Study notes: a 70-residue minibinder on 6-carboxy-5,6,7,8-tetrahydropterin synthase

The surface covered here is an exposed strand near the start of the target's chain, together with neighbouring loops and a short stretch of helix. It is mixed ground: aromatic and aliphatic side chains lie beside acidic ones, and the strand's edge offers backbone groups for pairing. The target is 6-carboxy-5,6,7,8-tetrahydropterin synthase from an unclassified member of the Planctomycetota. The structures and the verdicts on binding below are all computed; none has been measured.

Target sequence: MDFTNTGSVYFSEKFEFAAMHKLWNDDFTEQRNFELFGKCANPTGHGHNYIVEITIKKPIGDNLFSIADFEKIVDDELIKVVDHKNLNVDVPEFGRTNPTVENIAAFAWSKLTGKFNPVILHCVTVWETDRTYCSYYG
Starting binder sequence: MRIRAYYFDADGKFVERDASPELLAPAAPFIAQILRESSSPDRDREVHFEHGGEILVIVFEPDDPRRRRR

Predicted structure:
Amino acid sequence: MDFTNTGSVYFSEKFEFAAMHKLWNDDFTEQRNFELFGKCANPTGHGHNYIVEITIKKPIGDNLFSIADFEKIVDDELIKVVDHKNLNVDVPEFGRTNPTVENIAAFAWSKLTGKFNPVILHCVTVWETDRTYCSYYG
Amino acid sequence: MRIRAYYFDADGKFVERDASPELLAPAAPFIAQILRESSSPDRDREVHFEHGGEILVIVFEPDDPRRRRR
Repeated sequence: MDFTNTGSVYFSEKFEFAAMHKLWNDDFTEQRNFELFGKCANPTGHGHNYIVEITIKKPIGDNLFSIADFEKIVDDELIKVVDHKNLNVDVPEFGRTNPTVENIAAFAWSKLTGKFNPVILHCVTVWETDRTYCSYYG
Repeated sequence: MRIRAYYFDADGKFVERDASPELLAPAAPFIAQILRESSSPDRDREVHFEHGGEILVIVFEPDDPRRRRR
């Protein structure tokens, strides 16, 4: 791109998925797990309706970005992988890592990074509740 | 679908504006692209145009309070 204009466009879209999770460490006692993870240490797990917002960055004058392709990539690479799943059981990356909101944001980033080239993945934000969230910038 | 526009000047000062034609003119081609290409018109989308320290924020909100098409 041969611009002298350095303006940027950030585009964000919110997607939804529903998933179950448990926060647990098998190396700890039940009491220690409860102290560390609180309600999220429930042995049967529990569900959340997550909102994930994906933000990309591109130059103002660049018209090569396809919103339809962006939406399909997010659906195929992330939403279909996590939606209506038990994160601890159905998502191998969470076999060794607790599916906290922070780790879900990092996971989403890992699934999407490099998928939008030449447009840059800027930020992934995941809400576990309307008050519990994490933004991950890579 | 409802479109709202917010403008921040080069000093970062917020100036709330309705989506006037003049405010939207630099963004119009991208707004048209979003409306043309979206697979789900009821999903929340947001665009920030950033140039010379000024920021134009365009928010696309569903008409339906449940945020879904009927």

In the starting model, the binder's strand from Arg45 to His51 runs along the target's strand. Backbone hydrogen bonds link binder Asp44, Glu46, His48 and Glu50 to target Lys14, Ser12, Tyr10 and Ser8. The binder's first helix places Phe30, Gln33, Ile34 and Glu37 near target Phe11, Phe65 and Ile67. Binder Arg43 and Arg45 form salt bridges with target Glu13 and Glu71. Each candidate below is compared with the incumbent, the best design so far.

Q: Does glutamate in place of Arg45, together with alanine in place of Glu50, render the binder less effective at binding the target?
A: Yes, much less effective, by prediction. In the incumbent, Arg45 lies against target Phe11 and Glu13 and forms salt bridges with Glu13 and Glu71, while Glu50 pairs through its backbone with Ser8. The candidate's complex is not modelled reliably enough to read new contacts. A likely factor is the negative charge now facing two target glutamates, but the replacements came together. The incumbent stays.

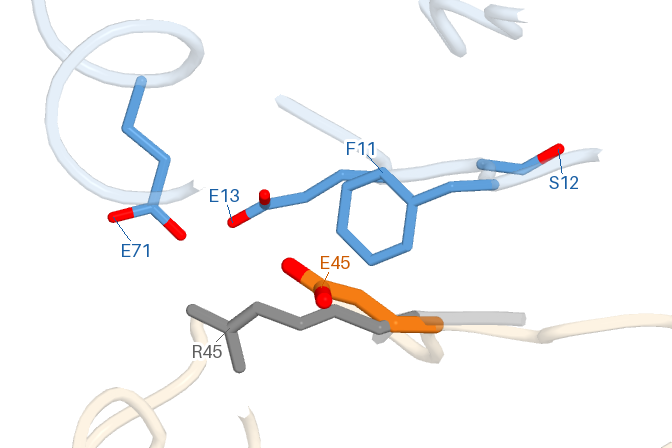
Glutamate in place of binder Arg45, laid onto the earlier design's pose, with the old side chain gray, the new one orange, and target Phe11, Ser12, Glu13 and Glu71 blue. Only one of the repeated predictions is pictured each time, with dashes for its possible hydrogen bonds; the description keeps to bonds found in a majority of the models.

Q: Evaluate the effect of phenylalanine in place of Ile34, together with asparagine in place of Ser38, on the affinity of the binder for the target.
A: Predicted affinity decreases sharply. Ile34 sits on the helix against target Phe11 and Ile67; Ser38, in the loop that follows, makes only marginal contact with Ile67 and Glu71. Again the model offers no trustworthy placement for the new side chains. Phenylalanine may be too large for the space isoleucine fills, though the pair cannot be separated. The incumbent stays.

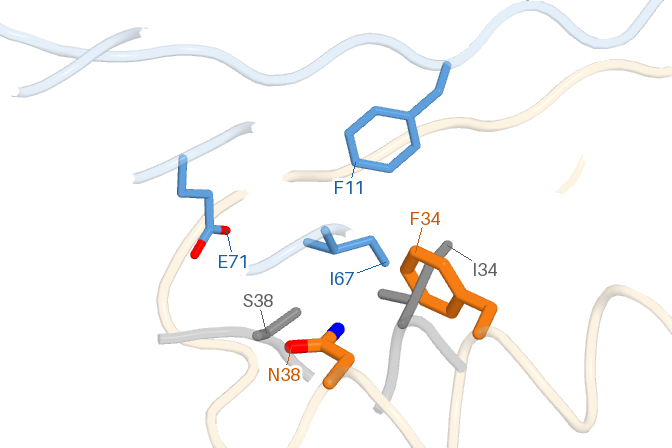
Phenylalanine in place of binder Ile34 and asparagine in place of Ser38, near target Phe11, Ile67 and Glu71.

Q: How is the thermodynamic favourability of binding affected by glutamate in place of Arg45, with no other replacement?
A: It is predicted to go down, and by a large margin. The contacts at stake are Arg45's salt bridges with target Glu13 and Glu71 and its packing on Phe11 and Glu13. No dependable complex is modelled, so what replaces them is unknown. This candidate isolates the charge reversal and shows that it is enough for a large predicted loss, probably through repulsion between like charges. The incumbent stays.

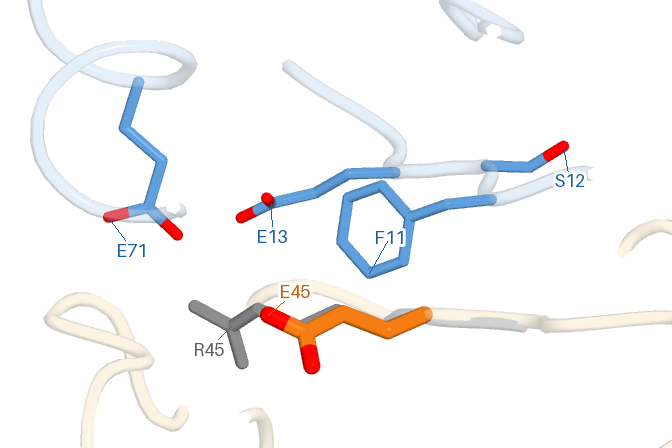
Glutamate as the only replacement at binder Arg45, with target Phe11, Ser12, Glu13 and Glu71.

Q: Can you please tell me, is the variant with lysine in place of Ser38 and tyrosine in place of Arg45 better, worse, or the same as the incumbent for binding the target?
A: Worse, according to the prediction. Tyr45 still rests on target Phe11 and Glu13, but both of the arginine's salt bridges are gone. Lys38 finds no lasting partner on the target, and the backbone of binder Ser39 loses its hydrogen bond to Glu71. Tyrosine's lack of positive charge probably matters, although Lys38 may contribute. The incumbent stays.

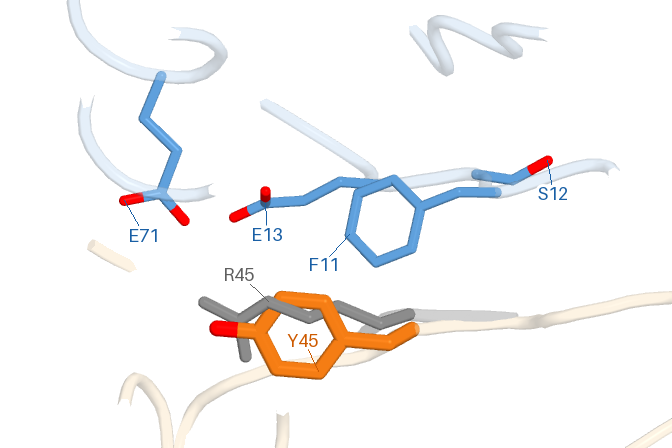
Tyrosine in place of binder Arg45, with target Phe11, Ser12, Glu13 and Glu71.

Q: Does alanine in place of Ser40 render the binder less effective at binding the target?
A: No, more effective, by prediction. Ser40 is a loop residue with no lasting target contact, and Ala40 only grazes target Glu71. Elsewhere, binder Tyr7 now meets Phe3, Phe49 meets Ile60, and Ser38 hydrogen-bonds to Glu71, while Ser39 gives up its own bond to Glu71. These shifts accompany the gain, but the contacts at position 40 do not explain it. Ala40 is carried forward.

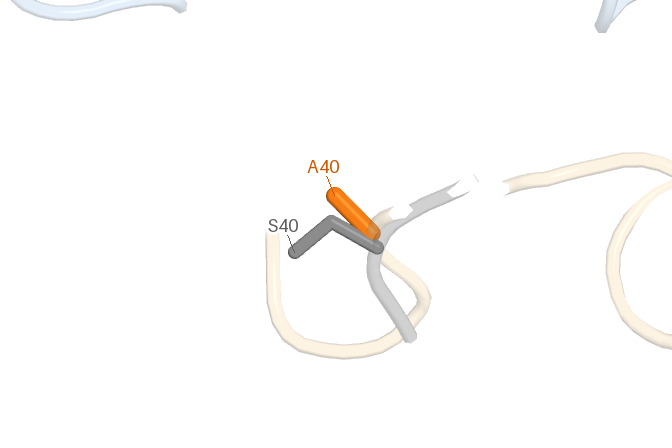
Alanine in place of binder Ser40, with no target residue close enough to be drawn.

Q: Evaluate the effect of arginine in place of His51 on the affinity of the binder for the target.
A: No discernible effect on affinity is predicted. At the end of the binder's strand, His51 touches target Phe3 and Thr6 and hydrogen-bonds to Thr6. Arg51 instead touches Asp2 and Phe3 and hydrogen-bonds to the backbone of Asp2. On the helix, Gln33 gains a bond to the backbone of Ile67, while Glu37 loses its bonds to Ser66 and to the backbones of Ile67 and Ala68. The gains and losses may roughly cancel. The incumbent stays.

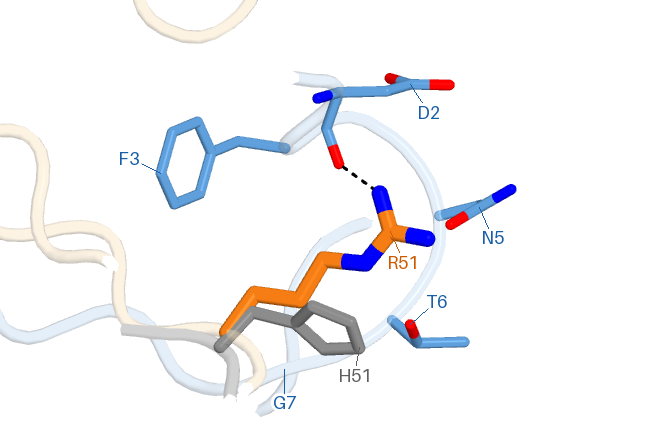
Arginine in place of binder His51, with target Asp2, Phe3, Asn5, Thr6 and Gly7.

Q: How is the thermodynamic favourability of binding affected by isoleucine in place of Phe30, together with glutamine in place of Glu50?
A: It is predicted to go down. Phe30, on the helix, packs against target Phe11 and Phe65; Ile30 has only slight contact with Val9. Gln50 keeps both the backbone pairing with Ser8 and the packing on Tyr10. Binder Ser39 gains a hydrogen bond to Glu71, and Tyr7 leaves Phe3. Losing the aromatic ring at position 30 is the likelier cause, but the test does not isolate it. The incumbent stays.

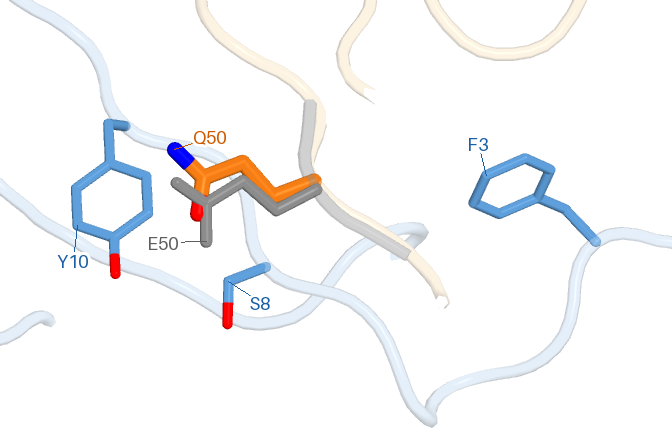
Glutamine in place of binder Glu50, with target Phe3, Ser8 and Tyr10.

Q: Can you please tell me, is the variant with lysine in place of Leu23 and aspartate in place of Glu46 better, worse, or the same as the incumbent for binding the target?
A: Worse, as modelled. Position 23 has no lasting target contact before or after. Asp46 keeps the backbone pairing with target Ser12, but its negative charge lies close to target Glu53, which may be unfavourable. Binder Tyr7 and Glu54 both lose contact with Phe3, despite a new Asp44 salt bridge to Lys14 and a Ser39 hydrogen bond to Glu71. Neither replacement can be blamed alone. The incumbent stays.

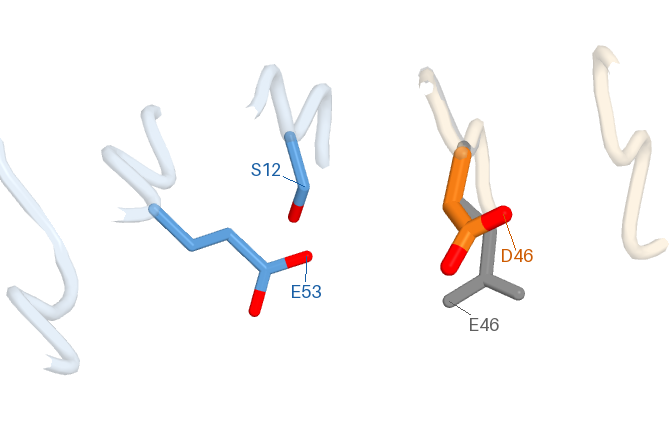
Aspartate in place of binder Glu46, with target Ser12 and Glu53.

Q: Does threonine in place of Glu46, together with arginine in place of His48, render the binder less effective at binding the target?
A: No, it is predicted to be more effective. Both positions keep their backbone pairing, 46 with target Ser12 and 48 with Tyr10, and Arg48 still packs on Tyr10. The only listed loss is a backbone hydrogen bond from binder Ser39 to Glu71. Threonine removes a negative charge from the neighbourhood of target Glu53, which may help, but the two replacements share the result. Both are carried forward.

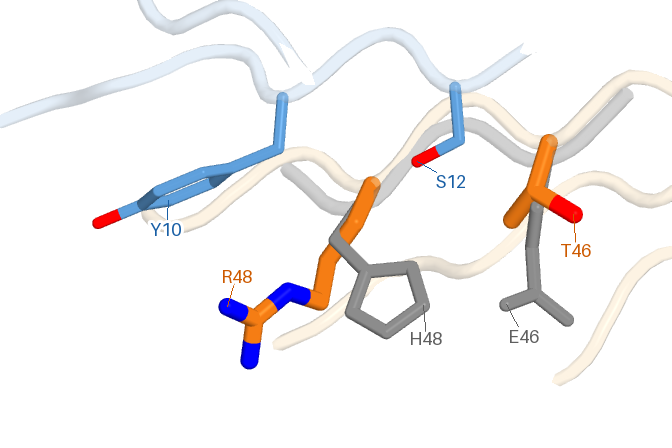
Threonine in place of binder Glu46 and arginine in place of His48, with target Tyr10 and Ser12.

Q: Evaluate the effect of tryptophan in place of Gln33, together with asparagine in place of Ser38, on the affinity of the binder for the target.
A: Predicted affinity decreases. Gln33 hydrogen-bonds to the backbones of target Phe65 and Ile67 and packs on Ile67; Trp33 keeps only the packing. Asn38 also lacks the hydrogen bond that Ser38 makes to Glu71. A new salt bridge from binder Arg43 to Glu71 does not make up the difference. Bulky, mostly nonpolar tryptophan is probably a poor stand-in for glutamine's polar group, though Asn38 may share the blame. The incumbent stays.

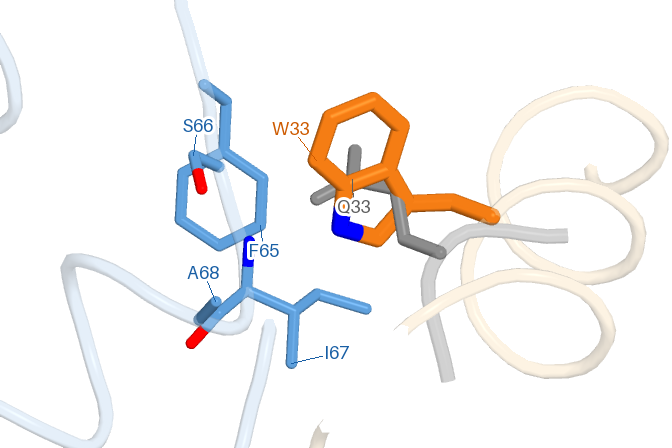
Tryptophan in place of binder Gln33, with target Phe65, Ser66, Ile67 and Ala68.

Q: How is the thermodynamic favourability of binding affected by lysine in place of Arg45?
A: It is predicted to be essentially unaffected. Lys45 still packs on target Phe11 and Glu13 and keeps the salt bridge with Glu13, losing only the one with Glu71. Nearby, binder Ile34 reaches Phe11, Glu37 packs on Ile67, and the backbone of Ser39 bonds to Glu71. Keeping a positive charge here is the probable reason the change is tolerated. The incumbent stays.

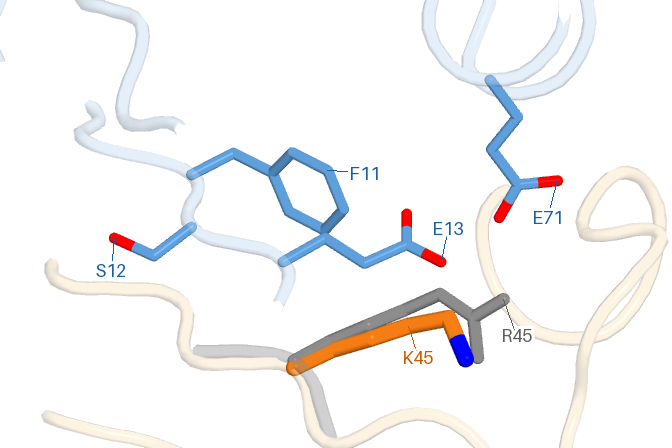
Lysine in place of binder Arg45, with target Phe11, Ser12, Glu13 and Glu71.

Q: Can you please tell me, is the variant with leucine in place of Gln33 and asparagine in place of Glu37 better, worse, or the same as the incumbent for binding the target?
A: Worse, by prediction. Leu33 loses both hydrogen bonds to the target's backbone and only skims Phe65 and Ile67. Position 37 has slight contacts either way. Binder Phe30 also comes away from Phe65, while Ser39 gains a hydrogen bond to Glu71. Leucine's side chain cannot hydrogen-bond, a plausible reason for the loss, but Asn37 is not ruled out. The incumbent stays.

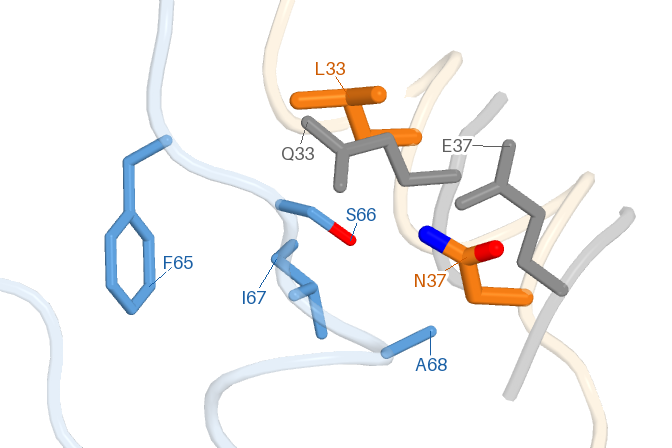
Leucine in place of binder Gln33 and asparagine in place of Glu37, with target Phe65, Ser66, Ile67 and Ala68.

Q: Does serine in place of Thr46, together with isoleucine in place of Val47, render the binder less effective at binding the target?
A: No; it is predicted to be equally effective. Ser46 keeps the backbone pairing with target Ser12, and Ile47 packs on Phe11 just as valine does. Binder His51 gains a hydrogen bond to the backbone of Thr6. Both replacements are chemically conservative, which probably explains the small effect. The incumbent stays.

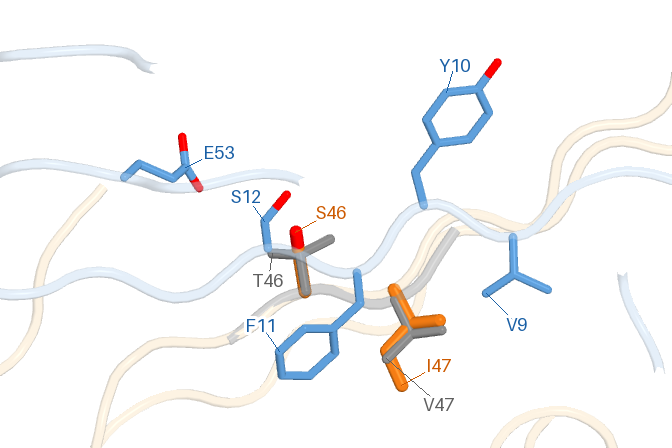
Serine in place of binder Thr46 and isoleucine in place of Val47, with target Val9, Tyr10, Phe11, Ser12 and Glu53.

Q: Evaluate the effect of isoleucine in place of Arg67 on the affinity of the binder for the target.
A: No discernible effect is predicted. Position 67 lies in the binder's tail and has no lasting contact with the target before or after. With no partner to lose, even a change from charged to greasy appears to matter little. The incumbent stays.

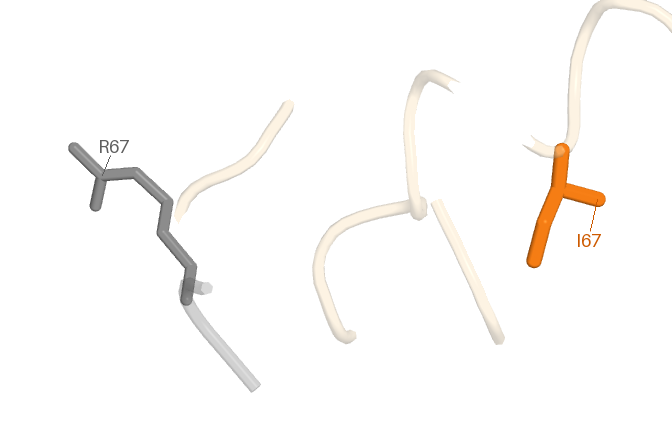
Isoleucine in place of binder Arg67, with the old binder laid onto the new pose and no target residue close enough to be drawn.

Q: How is the thermodynamic favourability of binding affected by alanine in place of Asp44, together with leucine in place of His51?
A: It is predicted to go up. Ala44 keeps both the backbone pairing with target Lys14 and the packing on it. His51 has only slight contact with Thr6 and Gly7, whereas Leu51 packs on Met1 and Asn5. The backbone of binder Arg70 also gains a hydrogen bond to Lys14. Leucine's hydrophobic contact with Met1 may contribute, but this test does not divide the credit. Both are carried forward.

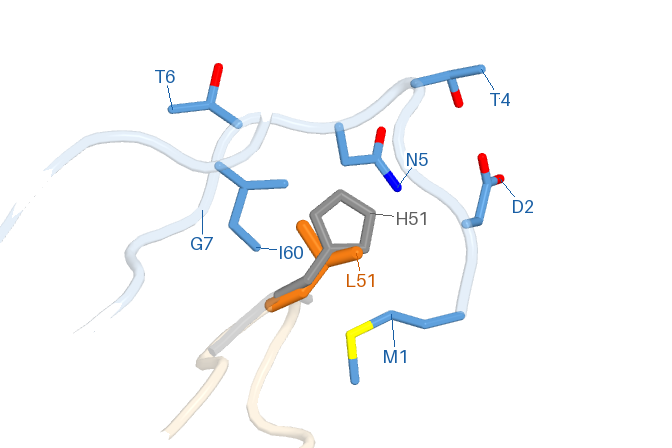
Leucine in place of binder His51, with target Met1, Asp2, Thr4, Asn5, Thr6, Gly7 and Ile60.

Q: Can you please tell me, is the variant with aspartate in place of Ala44 better, worse, or the same as the incumbent for binding the target?
A: Worse, by prediction. This restores the original residue at 44 while keeping Leu51, so it isolates alanine's advantage in this setting. Asp44 makes the same listed contacts with target Lys14. Elsewhere, Phe30 leaves Ile67, Gln33 loses its bond to the backbone of Ile67, and Arg70 loses its bond to Lys14, while Glu37 gains bonds to the backbones of Ile67 and Ala68. An acid near a lysine might be expected to help, so the contacts at 44 leave the result unexplained. The incumbent stays.

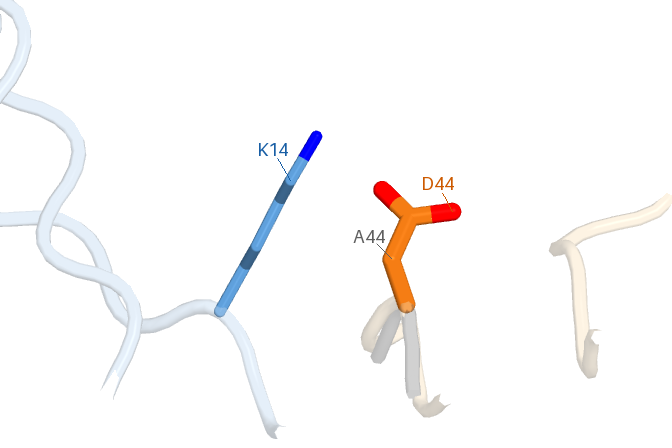
Aspartate in place of binder Ala44, with target Lys14.

Q: Does lysine in place of Arg43 render the binder less effective at binding the target?
A: Yes, less effective, by prediction. Lys43 keeps the salt bridge with target Glu13 but loses contact with Phe15. Binder Gln33 gives up its bond to the backbone of Ile67, though Ile34 gains Phe11 and Glu37 gains contacts with Ile67. Positive charge alone seems insufficient here; arginine's larger head group may be what covers Phe15. The incumbent stays.

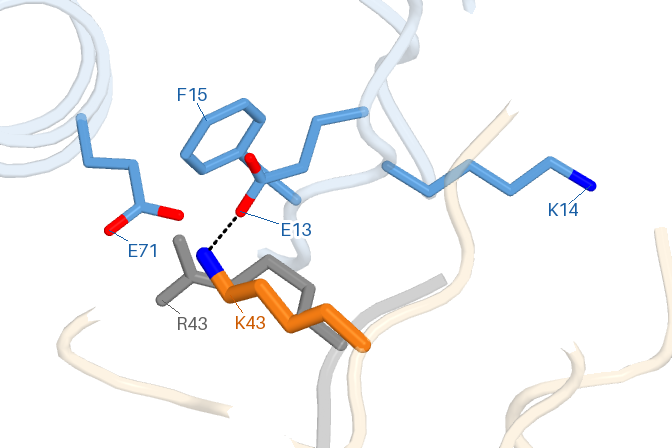
Lysine in place of binder Arg43, with target Glu13, Lys14, Phe15 and Glu71.

The best design overall therefore carries five replacements: Ala40, Ala44, Thr46, Arg48 and Leu51. It is predicted to be a far better binder than the starting design, and its modelled interface is confident.

Final binder sequence: MRIRAYYFDADGKFVERDASPELLAPAAPFIAQILRESSAPDRARTVRFELGGEILVIVFEPDDPRRRRR

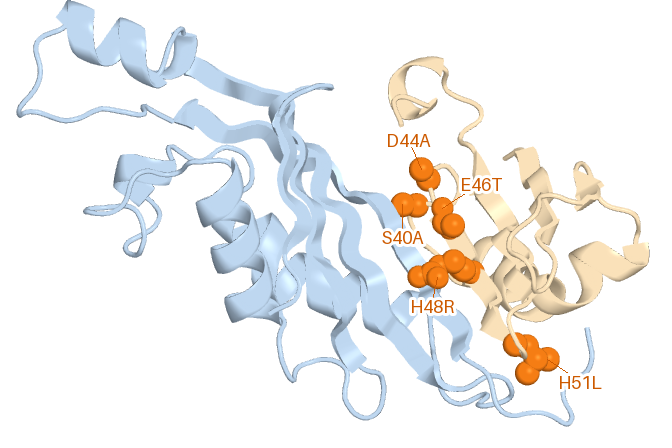
The whole final complex, with the target pale blue, the binder pale orange, and the side chains that differ from the start shown as orange spheres.

What does this target want from a binder? The predictions favor a strand that pairs with the target's edge from Ser8 to Lys14, with side chains matched to what lies around it. Position 45 needs a positive charge facing Glu13 and Glu71: arginine and lysine score alike, glutamate alone is severely damaging, and tyrosine does worse in a paired test. Position 43 favors arginine over lysine. At 44, alanine is favored over aspartate, for reasons the contacts do not reveal, and the same is true of alanine over serine at 40.

On the helix, the predictions favor glutamine at 33, where it can bond to the target's backbone; tryptophan and leucine both accompany losses. They also favor keeping Phe30 and Ile34 against the hydrophobic patch. All of these helix tests involve paired replacements, so the advice is provisional. So is the preference for serine at 38, since lysine and asparagine there were only tried alongside other changes.

Along the strand, threonine at 46 and arginine at 48 are favored as a pair, and extra negative charge near Glu53 is best avoided. Valine or isoleucine appears to suit 47. Leucine at 51 belongs to a favored pair, but its own share is unproven. Position 67, away from the interface, seems free to vary.